Engineer: Which surface of the target does the binder cover?

Analyst: A largely helical patch, with some neighbouring strand and loop residues, on a YCII-related domain-containing protein from Actinomycetota. The structures and binding effects here are all computed, not measured.

Engineer: The target sequence is MPQAGKSHLVIMFTVGPDDVAEGDRIFASHGEFMKGHPREGDVALLGYSVSKGPELSNPMDANSEPTGNTTFVVDEYYESPAGITRHWQDTTENWPEMSSSAPAWFAKATIVTLHNGTVVQAL

The starting nanobody, numbered sequentially rather than by an antibody scheme, is EVQLVESGGGLVQAGDSLRLSCTASGRIRSNFAVAWFRQAPGKEREFVSVIRWRNGRTDYADSVRGRFSISADSAKNTVYLQMNSLKPEDTAVYYCAVGPSLKDMLLPREHWYVHWGQGTQVTVSS

The two are predicted to dock like this:
């Protein structure tokens, strides 16, 4: 469990229904790629997950109607900001999708990012 | 699909200036970046300069920093590359391209860009 003070990268991608299957494929590939990230030292990956679910018409109301879009949330916890820097270096050099299909898919998404997060509360 | 059209290339002498334009046929999304790349004969396409569409922040390849200046006119869907103090090694086909403005280290990488213009020739004679 990441502790307070650790670094956090969050990227949320929201896409229309025609692009969900490609998102599933891209993030399956991303999960395999992330297995190569160091798990020790100041660059260590402490936790990784990708979740998906429907976008809701009122984000403050869990019972509001779905928009028809799907949100993917990528969560990556690191020992320090150096881990985030290493992640982007590795992504550009070693993740095949980054030089093929990922840019086009990203261009279709609405993206919200917490690039340089610090964990302020944790249980 | 957005289409990009470059213009302003030509034959000039070393030390001259040129201004390239890149006009988009459709609206460029606010979270995109627009970049110039160039390819000299027999060489790999290389990064020249980039501008982020939303906030106007720029970057340059070291070989052109201080000589080239990138700017945008969002009302005209146009990006400019002002090229000063041109050298024979600047001879190339110049391309504009657009892609998502997700992370600065991705912006110099040509495979990151999803739409490309056809290119405009710049020739600098000695």
């Amino acid at each position: 469990m990441p502790q307070a003070g650790k670094s956090h990268l969050v990227i949320m991608f929201t896409v229309g229904p025609d692009d969900v299957a490609e998102g599933d494929r891209i993030f399956a590939s991303h999960g395999e790629f992330m297995k190569g990230h160091p798990r020790e030292g100041d660059v260590a990956l402490l936790g990784y997950s990708v979740s998906k679910g429907p976008e809701l018409s009122n984000p403050m109301d869990a019972n509001s109607e779905p928009t028809g879009n799907t949100t993917f949330v990528v969560d990556e916890y690191y020992e320090s900001p150096a881990g985030i820097t290493r992640h982007w270096q590795d992504t550009t050099e070693n993740w095949p999708e980054m030089s093929s299909s990922a840019p086009a898919w990203f261009a279709k998404a609405t993206i919200v990012t917490l690039h340089n997060g610090t964990v302020v509360q944790a249980l | 699909e957005v289409q990009l059209v470059e213009s302003g290339g030509g034959l000039v002498q070393a030390g001259d200036s040129l201004r390239l334009s890149c006009t988009a046929s459709g609206r460029i999304r606010s979270n995109f970046a627009v970049a110039w790349f160039r390819q000299a004969p027999g060489k790999e396409r290389e990064f020249v300069s980039v501008i982020r569409w939303r906030n106007g922040r720029t970057d340059y390849a070291d070989s052109v920093r201080g000589r080239f200046s990138i700017s945008a006119d969002s009302a005209k869907n146009t990006v400019y590359l002002q090229m000063n103090s041109l050298k024979p090694e600047d001879t190339a086909v110049y391309y504009c391209a657009v892609g998502p403005s997700l992370k600065d280290m991705l912006l110099p990488r040509e495979h990151w860009y999803v739409h490309w213009g056809q290119g405009t020739q710049v020739t600098v004679s000695s």

What does M105F/W112F do?

Analyst: Both positions are in the binder's CDR3. M105 rests against the target's W88 and Q89, and W112 against its M98, P103 and F106. The variant ranks worse, with no reliable placement on the target. Phenylalanine may be too rigid at 105 or too small at 112.

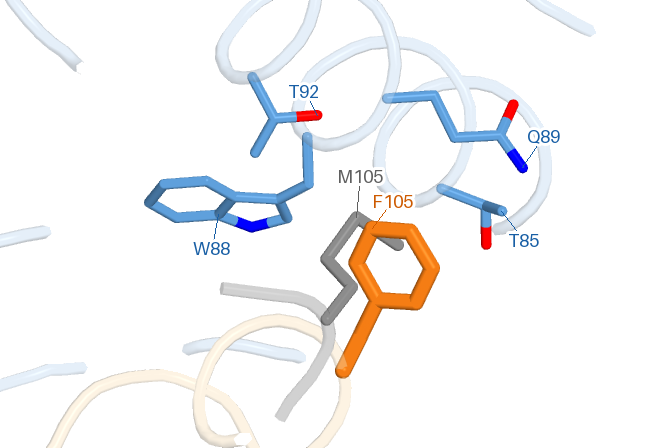
Binder edit M105F near target W88 and Q89, with the old side chain gray, the new one orange and target residues blue. The close-ups each come from a single predicted structure, whose polar contacts are dashed; the text counts only contacts that most of the models share.

Engineer: What about R29Y/L106V?

Analyst: R29, in CDR1, hydrogen-bonds to the target backbone at A107 and A109. L106, in CDR3, touches the target's W88, T92 and M98. Predicted binding is reduced, and the docking is uncertain. Tyrosine may be unable to reproduce arginine's backbone bonds, though valine could also be responsible.

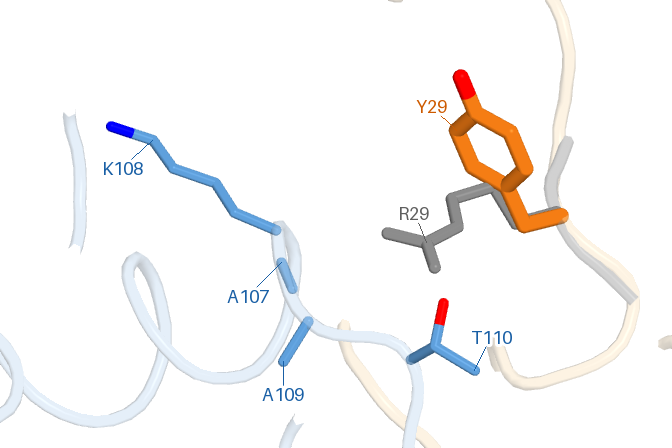
R29Y overlaid on the parent pose, near target A107 and A109.

Engineer: And R29Y/R109Y?

Analyst: Besides R29's backbone bonds, this involves CDR3's R109, which touches the target's T92 and forms a salt bridge with its E93. Predicted affinity is lower. No trustworthy complex emerges, but losing two positively charged hydrogen-bond donors is a plausible cost.

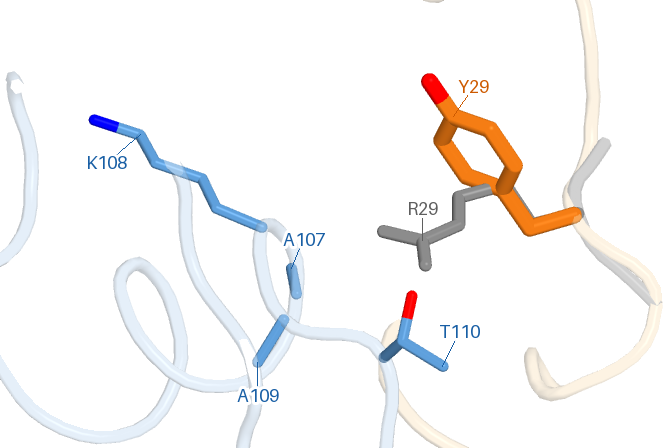
R29Y superimposed on the parent pose, beside target A107 to T110.

Engineer: How does L106I/R109K fare?

Analyst: L106 lies against the target's W88, T92 and M98, and R109 reaches T92 and E93. The variant ranks lower and has no dependable binding geometry. Hydrophobicity and charge are preserved, so side-chain shape may matter at one position or both.

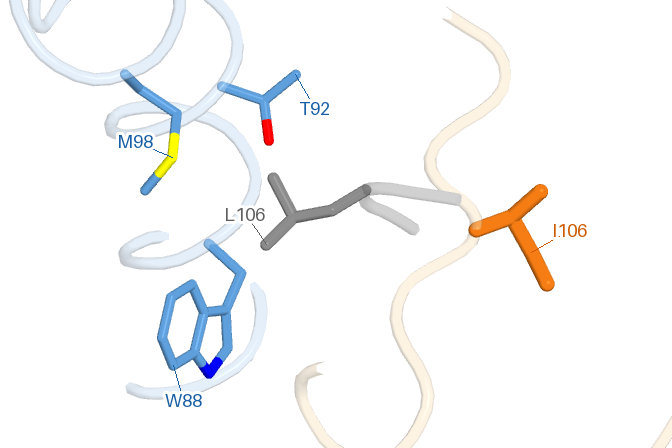
L106I beside target W88, T92 and M98.

Engineer: What happens with L102G/H111E?

Analyst: In CDR3, L102 contacts the target's W88 and F106, and its backbone hydrogen-bonds to H115. H111, in the same loop, touches the target's S99. The pair is predicted to be deleterious, leaving the binder's position unclear. Glycine removes a hydrophobic side chain and may loosen the loop, while glutamate adds a charge.

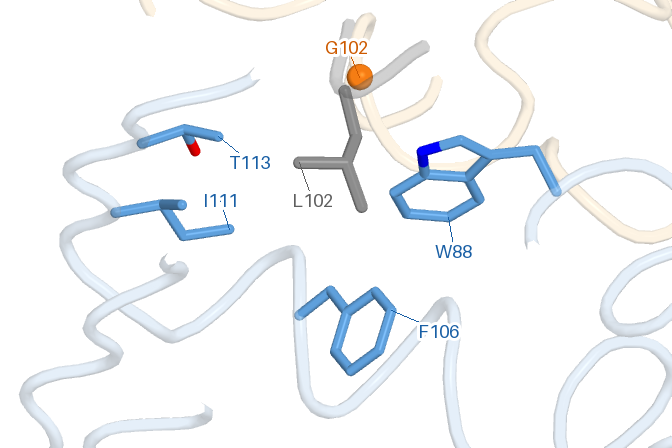
L102G laid onto the parent pose, near target W88, F106 and I111.

Engineer: And R29Y/H111N?

Analyst: R29 bonds to the target backbone, and H111 meets the target's S99. This ranks worse, without a credible docked structure. Tyrosine at 29 is a recurring suspect, but it always comes with a second edit.

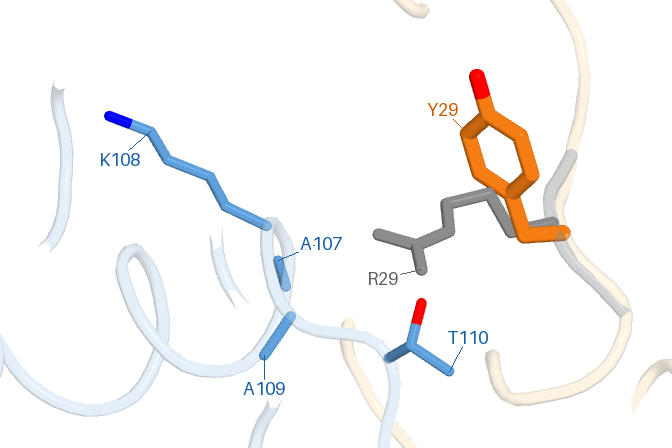
R29Y shown on the parent pose, alongside target A107, K108 and A109.

Engineer: What about R29W/L102T?

Analyst: R29 holds the target backbone at A107 and A109, while L102 meets its W88, F106 and H115. Predicted binding is reduced, and the arrangement is unresolved. Tryptophan may be too bulky at 29, or threonine too short and polar at 102.

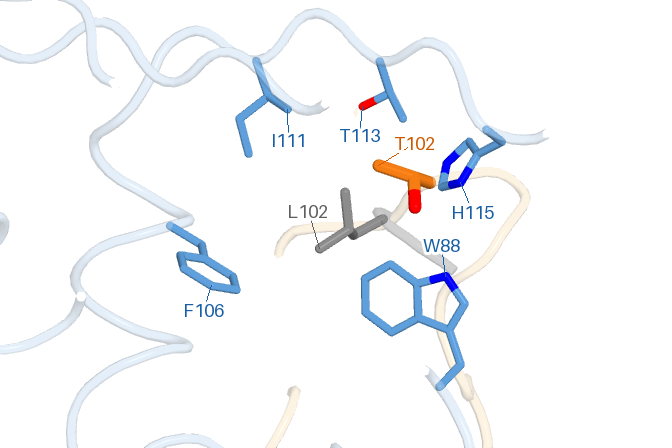
L102T overlaid on the parent pose, near target W88, F106 and H115.

Engineer: How about L102G/L106W?

Analyst: Both leucines touch the target's W88, with L102 also on F106 and L106 on T92 and M98. The variant ranks lower, with no convincing fit. Added bulk at 106 does not appear to compensate for removing the side chain at 102, and may cause crowding itself.

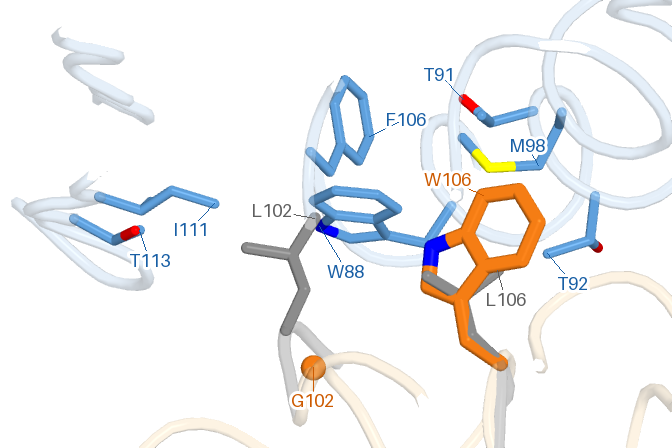
L102G/L106W laid onto the parent pose, near target W88, T92, M98 and F106.

Engineer: What does F32W/L106R do?

Analyst: F32, in CDR1, leans on the target's A107, and L106 on its W88, T92 and M98. Predicted affinity is lower, and the placement is doubtful. Arginine would bring charge into a largely nonpolar spot, and the larger ring at 32 may not fit.

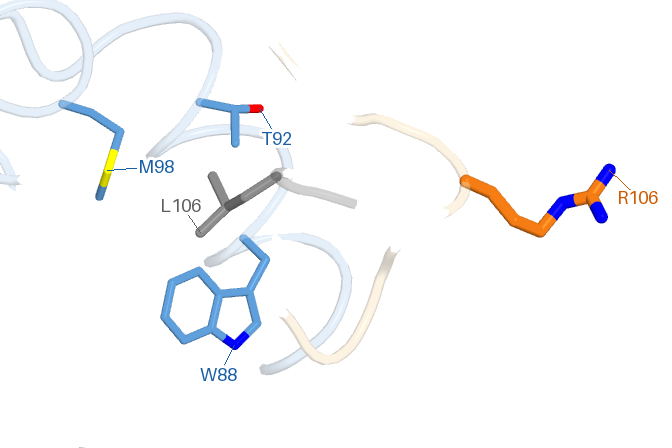
L106R superimposed on the parent pose, near target W88, T92 and M98.

Engineer: And L106W/R109I?

Analyst: L106 and R109 both touch the target's T92, and R109 also pairs with its E93. This ranks worse, with no reliable complex to inspect. Isoleucine cannot form the salt bridge, and tryptophan may be too large at 106.

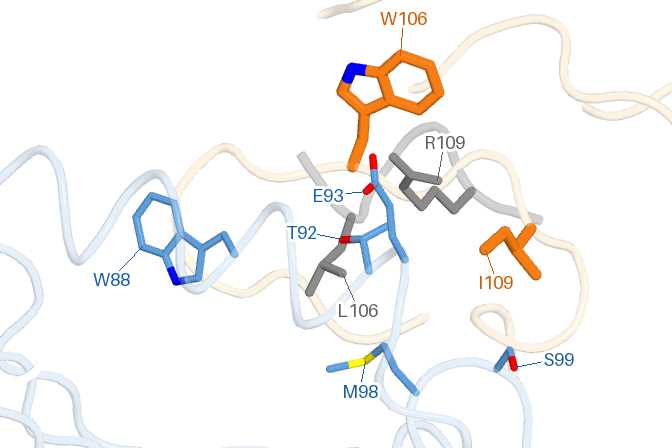
L106W/R109I near target W88, T92, E93 and M98.

Engineer: What happens with K103W/M105L?

Analyst: Both CDR3 residues lie against the target's W88, and M105 also touches Q89. Predicted binding is improved, and this variant becomes the parent sequence. W103 and L105 both contact W88, while the binder's L102 and L106 lose touch with it. Replacing a charge with an aromatic ring beside W88 plausibly helps, although the two edits cannot be separated.

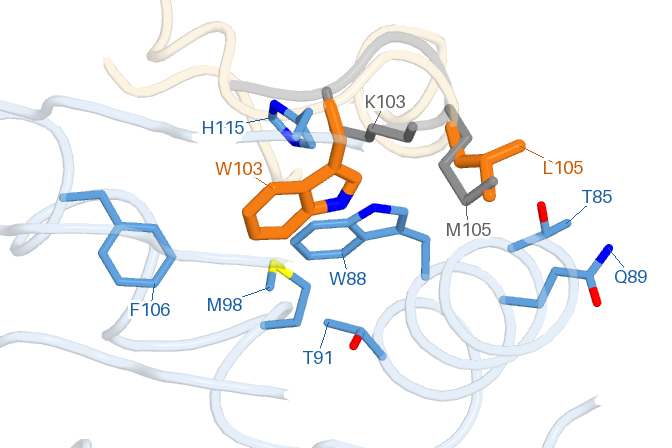
K103W/M105L near target W88, Q89, M98 and F106.

Engineer: How does R29K/L106A fare?

Analyst: R29 bonds to the target backbone at A107 and A109, and L106 now touches its T92 and M98. The variant ranks far better, so both edits join the parent sequence. K29 keeps only the A107 bond, and A106 only the M98 contact. However, the binder's W103 gains a contact with the target's T91 and a hydrogen bond to T92, and L105 also reaches T92. The small alanine may let its neighbours settle against the helix, though lysine could contribute too.

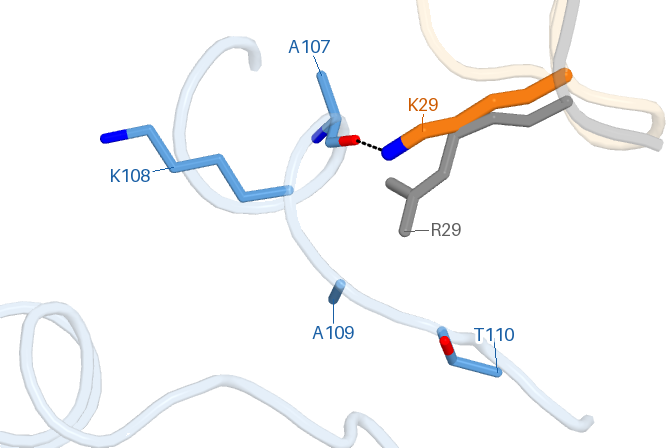
R29K beside target A107, K108 and A109.

Engineer: What about P100L/H111W?

Analyst: P100, in CDR3, sits against the target's F106 and A107, and H111 against its S99. Predicted affinity is much lower, and the docking becomes unreliable. Proline may be holding the loop in shape, or tryptophan may lack room at 111.

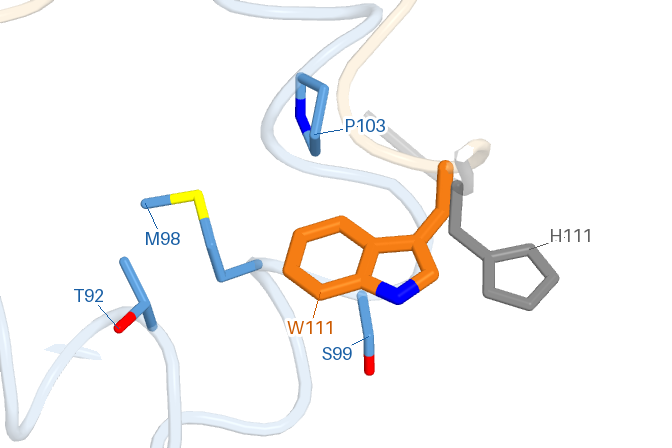
H111W near target M98, S99 and P103.

Engineer: And L105N/A106P?

Analyst: L105 covers the target's W88, Q89 and T92, and A106 touches its M98. The pair is predicted to be strongly deleterious, with no clear bound structure. Asparagine gives up hydrophobic surface, and proline could distort the loop backbone.

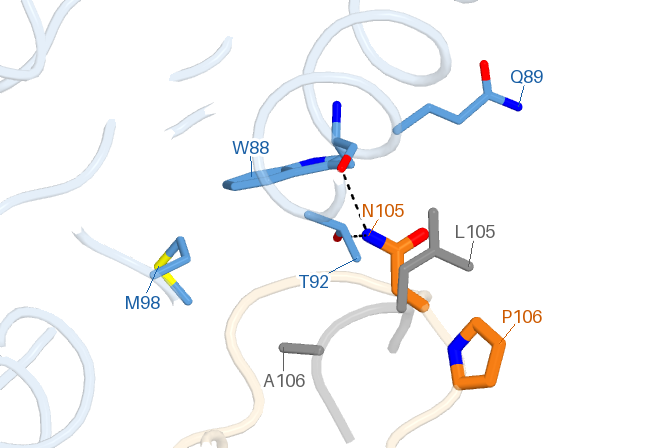
L105N/A106P near target W88, Q89, T92 and M98.

Engineer: How about F32Y/L102V?

Analyst: F32 touches the target's A107. L102 now nestles against its I11, F13 and F106, keeping the backbone bond to H115. The variant ranks far worse and cannot be placed with confidence. Valine may be too short to reach that cluster, though tyrosine's added hydroxyl could also interfere.

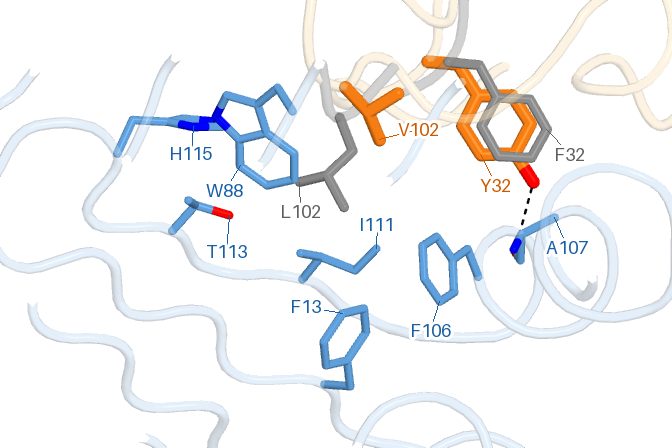
F32Y/L102V near target F13, F106, A107 and H115.

Engineer: Which design is best overall?

Analyst: The one carrying R29K/K103W/M105L/L106A. It ranks far better than the start, and its interface is confidently predicted. Its sequence is EVQLVESGGGLVQAGDSLRLSCTASGRIKSNFAVAWFRQAPGKEREFVSVIRWRNGRTDYADSVRGRFSISADSAKNTVYLQMNSLKPEDTAVYYCAVGPSLWDLALPREHWYVHWGQGTQVTVSS

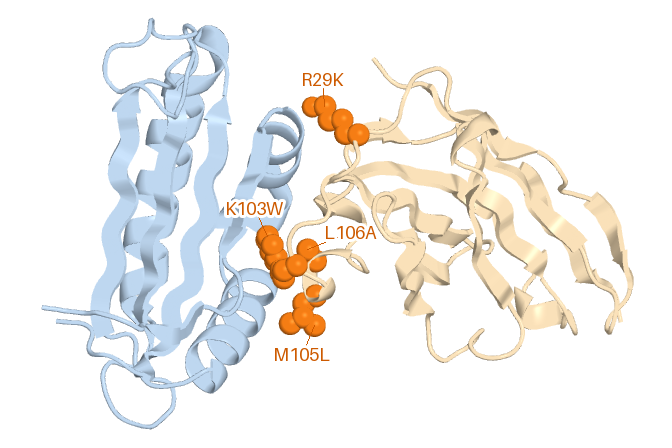
The final complex, with the target pale blue, the binder pale orange and the side chains that differ from the start as orange spheres.

Engineer: What does this target want from a binder?

Analyst: The predictions favor a largely hydrophobic CDR3 over the target's W88, M98 and F106. On the binder, that means tryptophan at 103, touching all three and bonding to T92, with leucine at 105 and a small alanine at 106. Leucine at 102 reaches the target's I11 and F13, while P100, W112 and V114 cover the helix around its P103 to A107. Binder H111 meets target S99, and R109 ends up against T92 and M98, without its initial salt bridge. In CDR1, the predictions favor F32 and a flexible hydrogen-bond donor such as lysine at 29, both at the target's A107.

They disfavor variants with aromatics at 29, shorter residues at 102, phenylalanine or asparagine at 105, and bulky, beta-branched or proline residues at 106, as well as the tested replacements at 32, 100, 109, 111 and 112. Every edit comes paired with another, so these single-position preferences remain inferences.